# Substitutions in a minibinder against methylmalonyl-CoA epimerase

The binder covers a varied surface on methylmalonyl-CoA epimerase from Chloroflexota: strands bearing aromatic and acidic side chains, bordered by loops and a helix rich in lysine and arginine. The binder itself has 81 residues in three helices, and the third supplies most of the contacts. All structures and effects on binding described here are computed, not measured.

Target sequence: MPFKIDHIAIVVENIEDALHVYRDALGLPLERIEDVPIEGVRTAFLPLPNGGGEIELVQPTQPDTGVAKFLRKRGEGIHHICLTVNDIEAAMRTLSARGLQVLEETPRLGAQGQKYVFIHPKSAHGVLLELYEKPE

Starting binder: QISLEEYVKYYIKLLKDLKKSVDDKELKKMIEKFIKKAEKRLEEIKKSDDSKEDKEEEYKELLFALRMNFKVYLYEYLKNQ

Here is the predicted structure of the unmutated complex.
């Protein structure tokens, strides 16, 4: 089964300004904005049509966060790309055999028991790749 | 089955392990500050008078923050190598 996009996380200085591009110009609907105080970020979620994943716009709300550091050092831009796979253990074996540096020896577990791993950015031309197990 | 509280503790452990690997003093301090905030929030949820349903939502919010910050700190760690 081919990989599908789950989401693309983009760090922005200001969500409302970025919505001029992603919602107003590109026509992506804004599904929701989440602001969790301890997180130190706001996240806007914009789904793509036909189940094509979503754009996640991530804005720092505190100066001493990793997202704020990303902005200071690198400016706005893609933070990571998350791809779905049907079988994460098989994907880990296949990608490792093809020379990619899979960071985990065993998959990590998310809040709902979903499995995921990361691919080192050196293997992906500077992009942090997340693989997320989503059967079918 | 793993409870939401146990997942919160798991991610706090992941952040502590990541912190040990980090050589950059600024990044290490950022991770430490977030761990302290997360531990404080965990204790607040555990001790609150909130209903079981409200506590579940509070745990989910904390877990979302832990997972997001783990990715952000992991990114910075890997890029600094």
């Amino acid at each position: 089964m081919p990989f599908k996009i789950d989401h693309i996380a983009i760090v922005v200085e200001n969500i409302e300004d970025a919505l001029h591009v992603y919602r107003d110009a590109l026509g992506l609907p804004l599904e929701r904005i989440e602001d969790v105080p301890i997180e130190g970020v706001r996240t806007a979620f914009l789904p793509l049509p036909n189940g094509g994943g979503e754009i996640e716009l991530v804005q720092p709300t505190q100066p001493d966060t990793g997202v704020a550091k990303f902005l200071r050092k690198r400016g706005e831009g893609i933070h990571h790309i998350c791809l779905t796979v049907n079988d994460i253990e098989a994907a880990m074996r296949t990608l490792s055999a093809r020379g990619l540096q899979v960071l985990e020896e065993t998959p990590r577990l998310g809040a709902q028991g979903q499995k995921y791993v990361f691919i080192h950015p050196k293997s992906a031309h500077g992009v942090l790749l997340e693989l997320y197990e989503k059967p079918e | 089955q793993i409870s939401l509280e146990e997942y919160v503790k798991y991610y706090i452990k992941l952040l502590k392990d990541l912190k040990k690997s980090v050589d950059d003093k600024e990044l290490k301090k950022m991770i430490e500050k977030f761990i302290k905030k997360a531990e404080k929030r965990l204790e607040e949820i555990k001790k609150s008078d909130d209903s079981k349903e409200d506590k579940e939502e509070e745990y989910k919010e904390l877990l979302f923050a832990l997972r997001m910050n783990f990715k952000v700190y992991l990114y910075e760690y890997l890029k600094n190598q």

Each mutant is compared with the parent sequence, meaning the best design so far. Substitutions are always in the binder, and target residues are marked as such.

## E61W + E76T + K79Q

Q: What follows from removing three charges on helix 3?

A: The mutant underperforms in silico. In the parent, E76 forms a salt bridge with target R74, K79 hydrogen-bonds to the backbone of target G126, and E61 grazes target V36. The mutant cannot be placed reliably, so the blame cannot be divided.

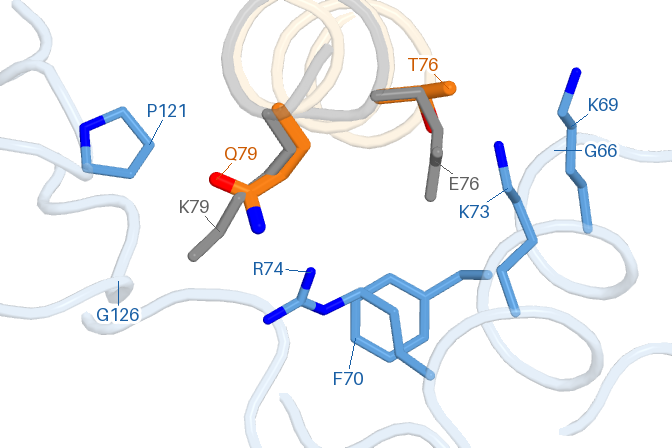
K79Q and E76T with target K69, R74 and G126, showing old side chains in gray, new ones in orange and target residues in blue. Dashes in these pictures mark polar contacts in a single prediction; the text follows the consensus of the predictions, so the two can differ.

## Y10I

Q: How does isoleucine compare with tyrosine here on helix 1?

A: The two score about level, so the parent stays. Y10 only brushes target R108 and L109, and I10 makes no lasting contact, suggesting there is little to lose.

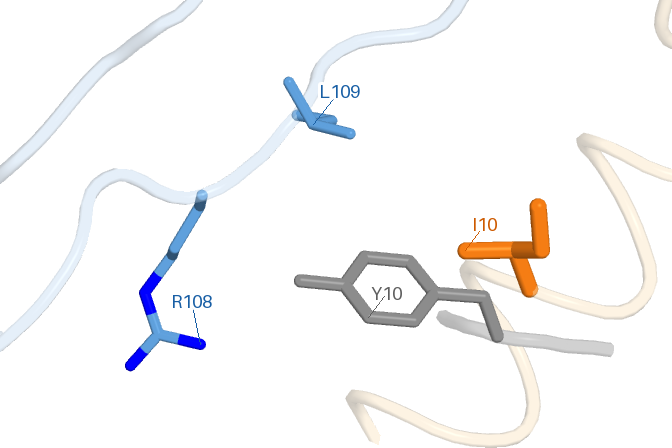
Y10I with target R108 and L109.

## L27E

Q: What does an acid in place of this helix 2 leucine do?

A: It is expected to make little difference and is not kept. Unlike leucine, E27 engages target K69, but binder E26 loses its own salt bridge to that lysine. One ion pair apparently just replaces another.

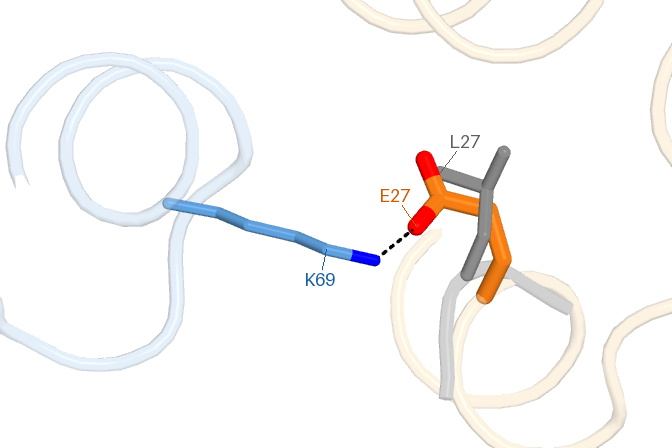
L27E with target K69.

## K79M

Q: What happens when a lysine near the end of helix 3 becomes methionine?

A: The mutant scores above the parent sequence and replaces it. The hydrogen bond to target G126 goes, while M79 still lies against target R74 and also reaches target P121. A flexible, uncharged chain probably suits the proline ring and avoids repelling the arginine.

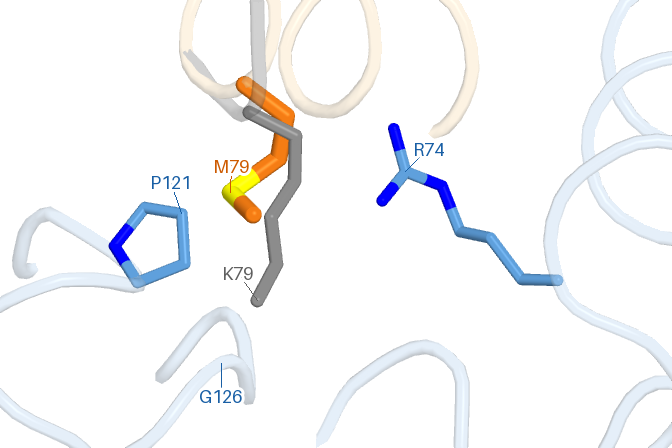
K79M with target R74, P121 and G126.

## F70W + L74W + E76Q

Q: How do two tryptophans and an amide fare on helix 3?

A: They are expected to hurt badly. In the parent, binder F70 and L74 share target F118, while E76 pairs with target K73 and R74. No dependable binding mode emerges for the mutant, possibly because of crowding at position 74 or the lost charge.

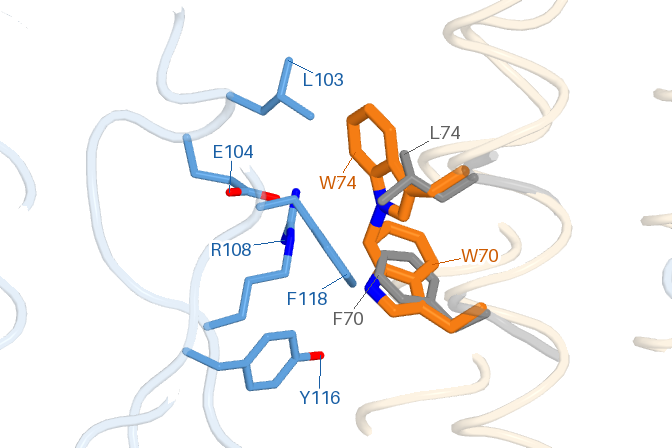
F70W and L74W with target L103, R108, Y116 and F118.

## Y75H

Q: What comes of a smaller ring at position 75 on helix 3?

A: Predicted binding is essentially unchanged, and the parent stays. Histidine keeps tyrosine's contacts with target F70, R74, H79, G126 and L128 and adds target P121. Helix 1 meanwhile loses hydrogen bonds to the target backbone, perhaps offsetting any gain.

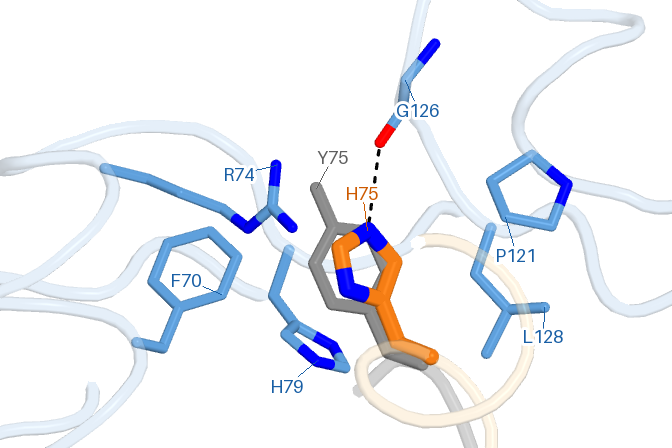
Y75H with target F70, R74, H79 and L128.

## K37A

Q: What if this helix 2 lysine is trimmed to alanine?

A: The mutant ties in silico and is set aside. Alanine still rests against target I38, so the long charged chain seems dispensable.

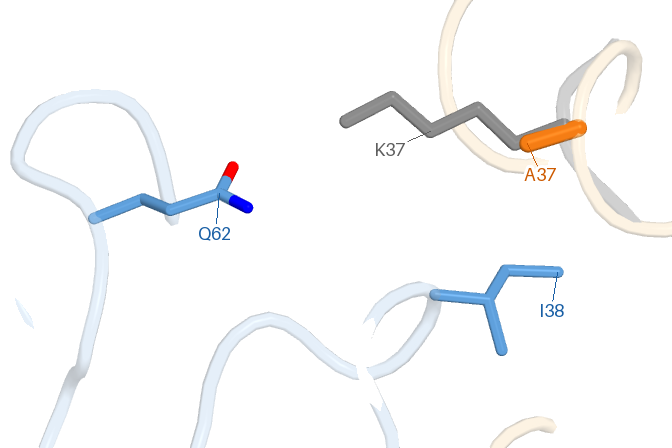
K37A with target I38 and Q62.

## M68L + K71H + E76I

Q: How does the design respond to these substitutions along helix 3?

A: It scores far below the parent, and its position on the target becomes uncertain. Beforehand, M68 touches target E39 and V58, K71 bonds to target H80 and E130, and E76 pairs with target K73 and R74. Lost salt bridges are a plausible cause, though no substitution is isolated.

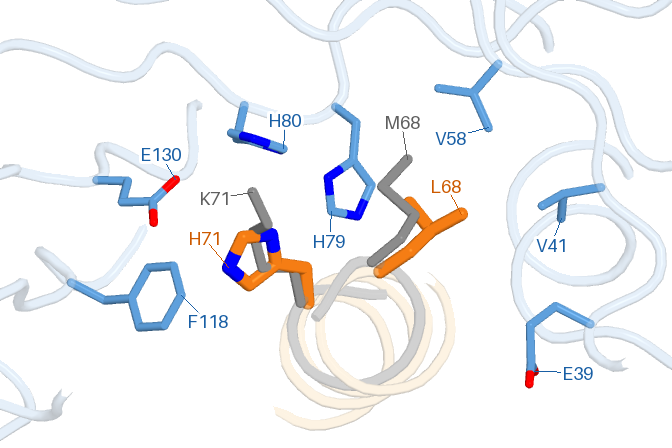
K71H and M68L with target E39, V58, H80 and E130.

## A38D + A65I + M68I

Q: What do an aspartate on helix 2 and two isoleucines on helix 3 do together?

A: Their predicted effect is neutral, and none is kept. I65 extends alanine's contact with target E39 to target V36 and V41, and position 68 shifts to target T43. However, D38 brings a negative charge near target E39, which may cancel the added packing.

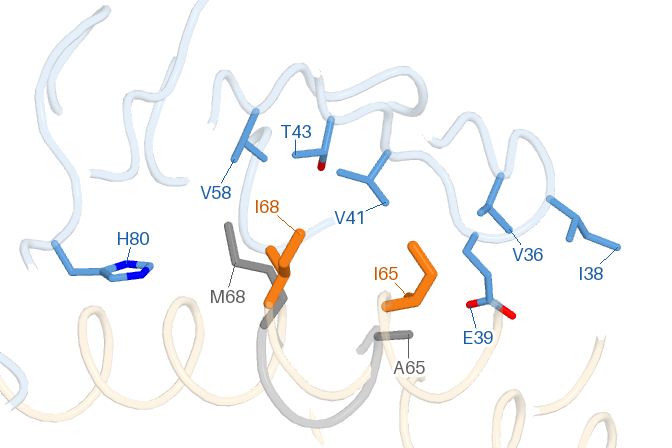
A65I and M68I with target V36, E39, V41 and T43.

## Y10R + F64H + Y75T

Q: What happens when three large aromatics give way to more polar residues?

A: The mutant scores on a par with the parent, which stays. Position 10 lets go of target L109, H64 only skims target F45, and T75 hardly reaches the tyrosine's former partners. New contacts, including a salt bridge from E76 to target K69, may compensate.

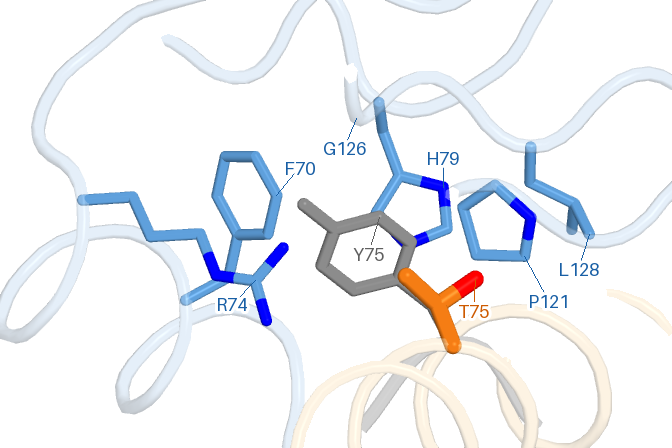
Y75T with target R74, H79 and L128.

## F34L

Q: How does leucine compare with phenylalanine on helix 2?

A: It is expected neither to help nor to hurt, and F34 remains. The ring leans on target I38, whereas leucine merely grazes target E39, so this packing appears to contribute little alone.

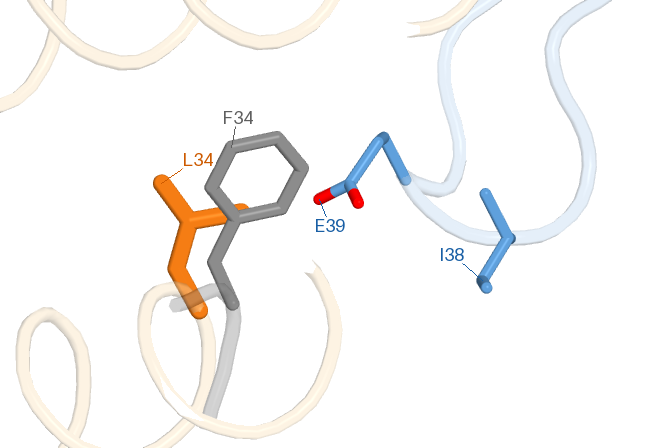
F34L with target I38 and E39.

## E76K

Q: What does reversing the charge at position 76 do?

A: The mutant is expected to be a far weaker binder. Glutamate forms salt bridges with target K73 and R74, but with lysine no convincing complex is found. This lone substitution shows that the position matters, most likely because a positive charge repels the target's basic helix.

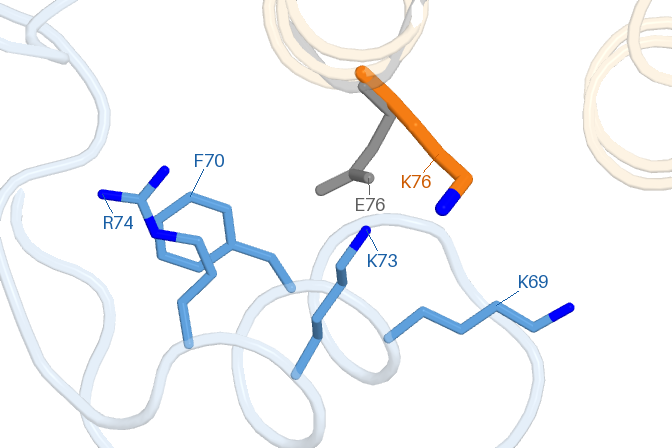
E76K with target K69, K73 and R74.

## E26R + L74S + Q81N

Q: What results from changing helix 2, helix 3 and the tail at once?

A: The mutant underperforms heavily in silico, with no trustworthy placement. In the parent, E26 pairs with target K69, L74 covers target L103 and F118, and Q81 hydrogen-bonds to target H120. Either charge repulsion or a small polar serine on a hydrophobic patch could contribute.

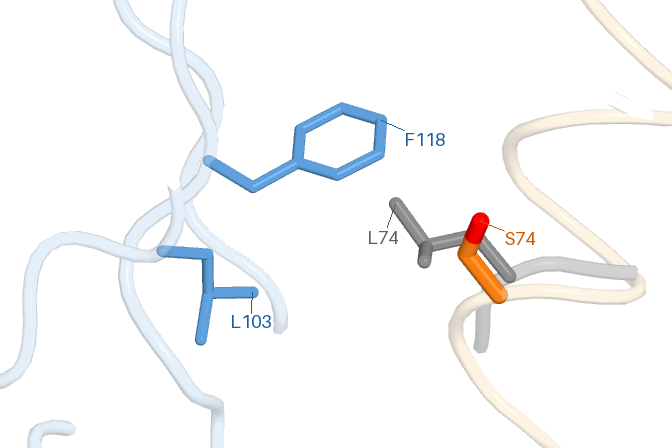
L74S with target L103 and F118.

## Y7K + F64G + E76D

Q: What if two aromatics go and the acid at position 76 is shortened?

A: The mutant outperforms the parent sequence in silico, and all three substitutions carry forward. D76 pairs with target K69 instead of target K73 and R74, while binder E26 moves its salt bridge to target R72. K7 on helix 1 loosens its hold on the loop around target A111, and G64 gives up target T43 and F45. The rearranged ion pairs may outweigh the lost packing, but credit belongs to the set.

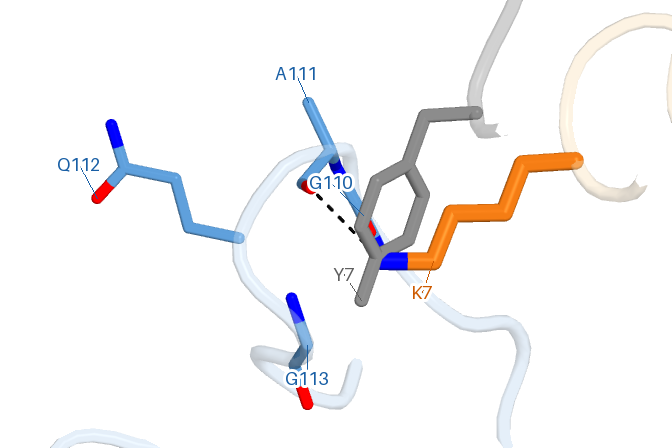
Y7K with target G110, A111, Q112 and G113.

## L62I + F70I + D76T

Q: How do three beta-branched residues fare on helix 3?

A: They score far below the parent. I62 settles against target I38, but I70 loses the ring's contact with target F118, and T76 touches target K69 without a salt bridge. Both losses may matter, as may the lower helix propensity of such side chains.

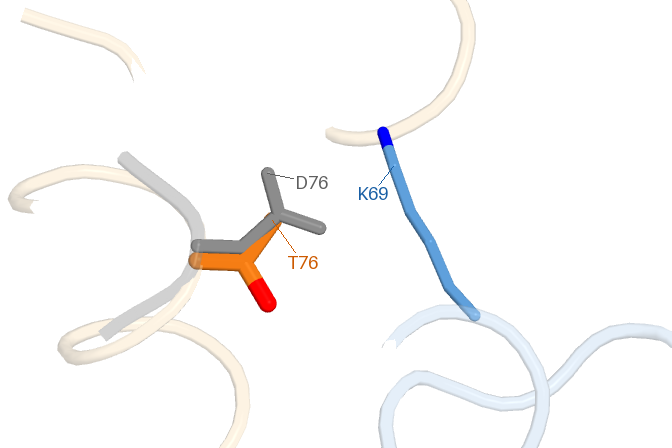
D76T with target K69.

## Y11F + L27I + L74I

Q: What does one conservative substitution in each helix do?

A: The combination is expected to hurt. F11 loses tyrosine's light contact with target L109 and Y116, and I74 draws back from target F118. I27 gains contact with target K69, but salt bridges from binder D24 and K33 vanish, leaving several possible causes.

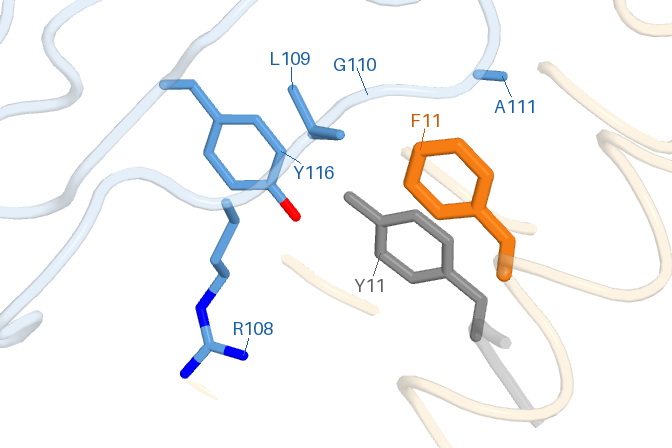
Y11F with target L109 and Y116.

## A65G + L78G + M79L

Q: What is the effect of two glycines and a leucine on helix 3?

A: A much weaker binder is expected, and its docking is unresolved. In the parent, A65 meets target I38 and E39, L78 nestles among target L103, H120 and P121, and M79 lies on target R74 and P121. Glycine offers no side chain for packing and may destabilize the helix; the role of L79 is unclear.

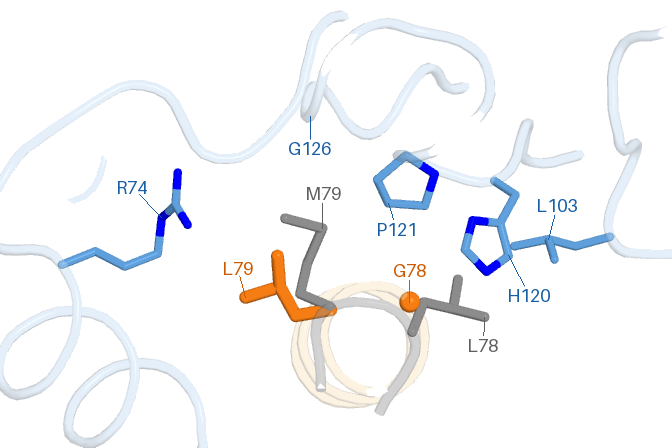
L78G and M79L with target R74, L103, H120 and P121.

## M30E

Q: What happens when this helix 2 methionine becomes glutamate?

A: The mutant scores below the parent. Methionine spreads across target D64, T65 and K69, whereas glutamate offers only a salt bridge to that lysine, and binder D24 and E26 lose their own bridges. The extra acid seems to compete for a partner already served, at the cost of packing.

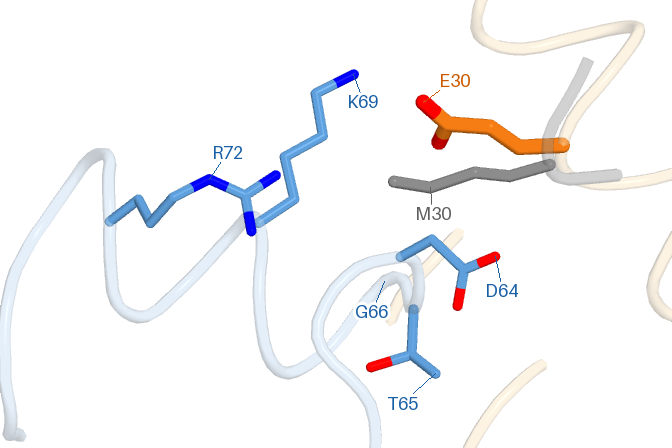
M30E with target D64, T65, K69 and R72.

## I2M + F70W + Y75H

Q: What do two ring exchanges and a methionine near the N-terminus do?

A: Together they are expected to help, and the mutant becomes the parent sequence. W70 trades packing against target F118 for a hydrogen bond to target Y116. H75 keeps tyrosine's neighbors and adds a hydrogen bond to the backbone of target H79, while M2, like isoleucine, only brushes target L109. The rings' NH groups may explain the gain, although Y75H alone is neutral in an earlier parent and F70W also appears in a failing combination.

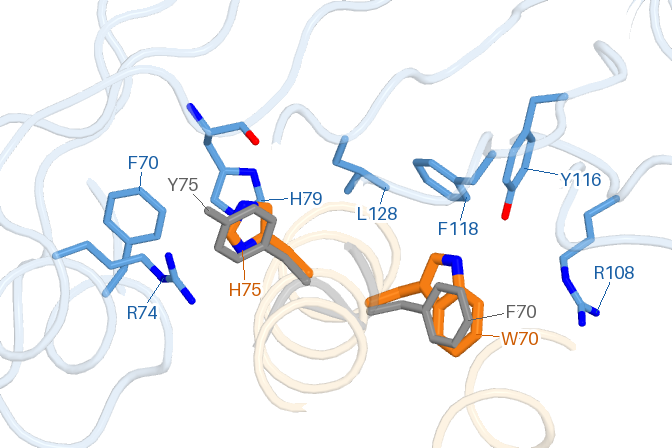
Y75H and F70W with target R74, H79, Y116 and F118.

## The resulting design

The best design carries I2M + Y7K + F64G + F70W + Y75H + E76D + K79M. It scores far above the start, and its interface is confidently predicted.

Final sequence: QMSLEEKVKYYIKLLKDLKKSVDDKELKKMIEKFIKKAEKRLEEIKKSDDSKEDKEEEYKELLGALRMNWKVYLHDYLMNQ

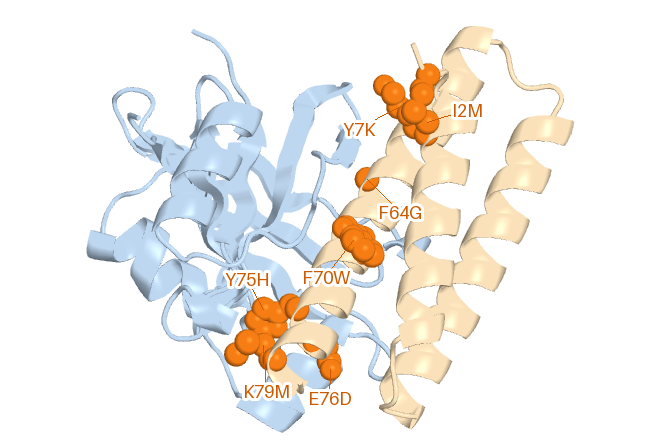
The whole final complex, with the target pale blue, the binder pale orange and side chains that differ from the start as orange spheres.

## What this target wants

The predictions favor an interface built on binder helix 3, most clearly with an acid at position 76 facing the target's basic helix. Every mutant lacking that acid underperforms. Methionine is preferred to lysine at position 79. Combined substitutions suggest, less directly, keeping K71 for target E130 and leucines at 74 and 78 for the hydrophobic patch of target L103, F118 and P121.

The best model also has hydrogen-bonding rings at binder positions 11, 70 and 75, although 75 tolerates variety, as do 10, 34 and 37. On helix 2, nonpolar M30 is favored over another acid. The predictions argue against a positive charge at 76, against stripping side chains from the hydrophobic patch, and against sacrificing packing for a salt bridge that displaces existing ones.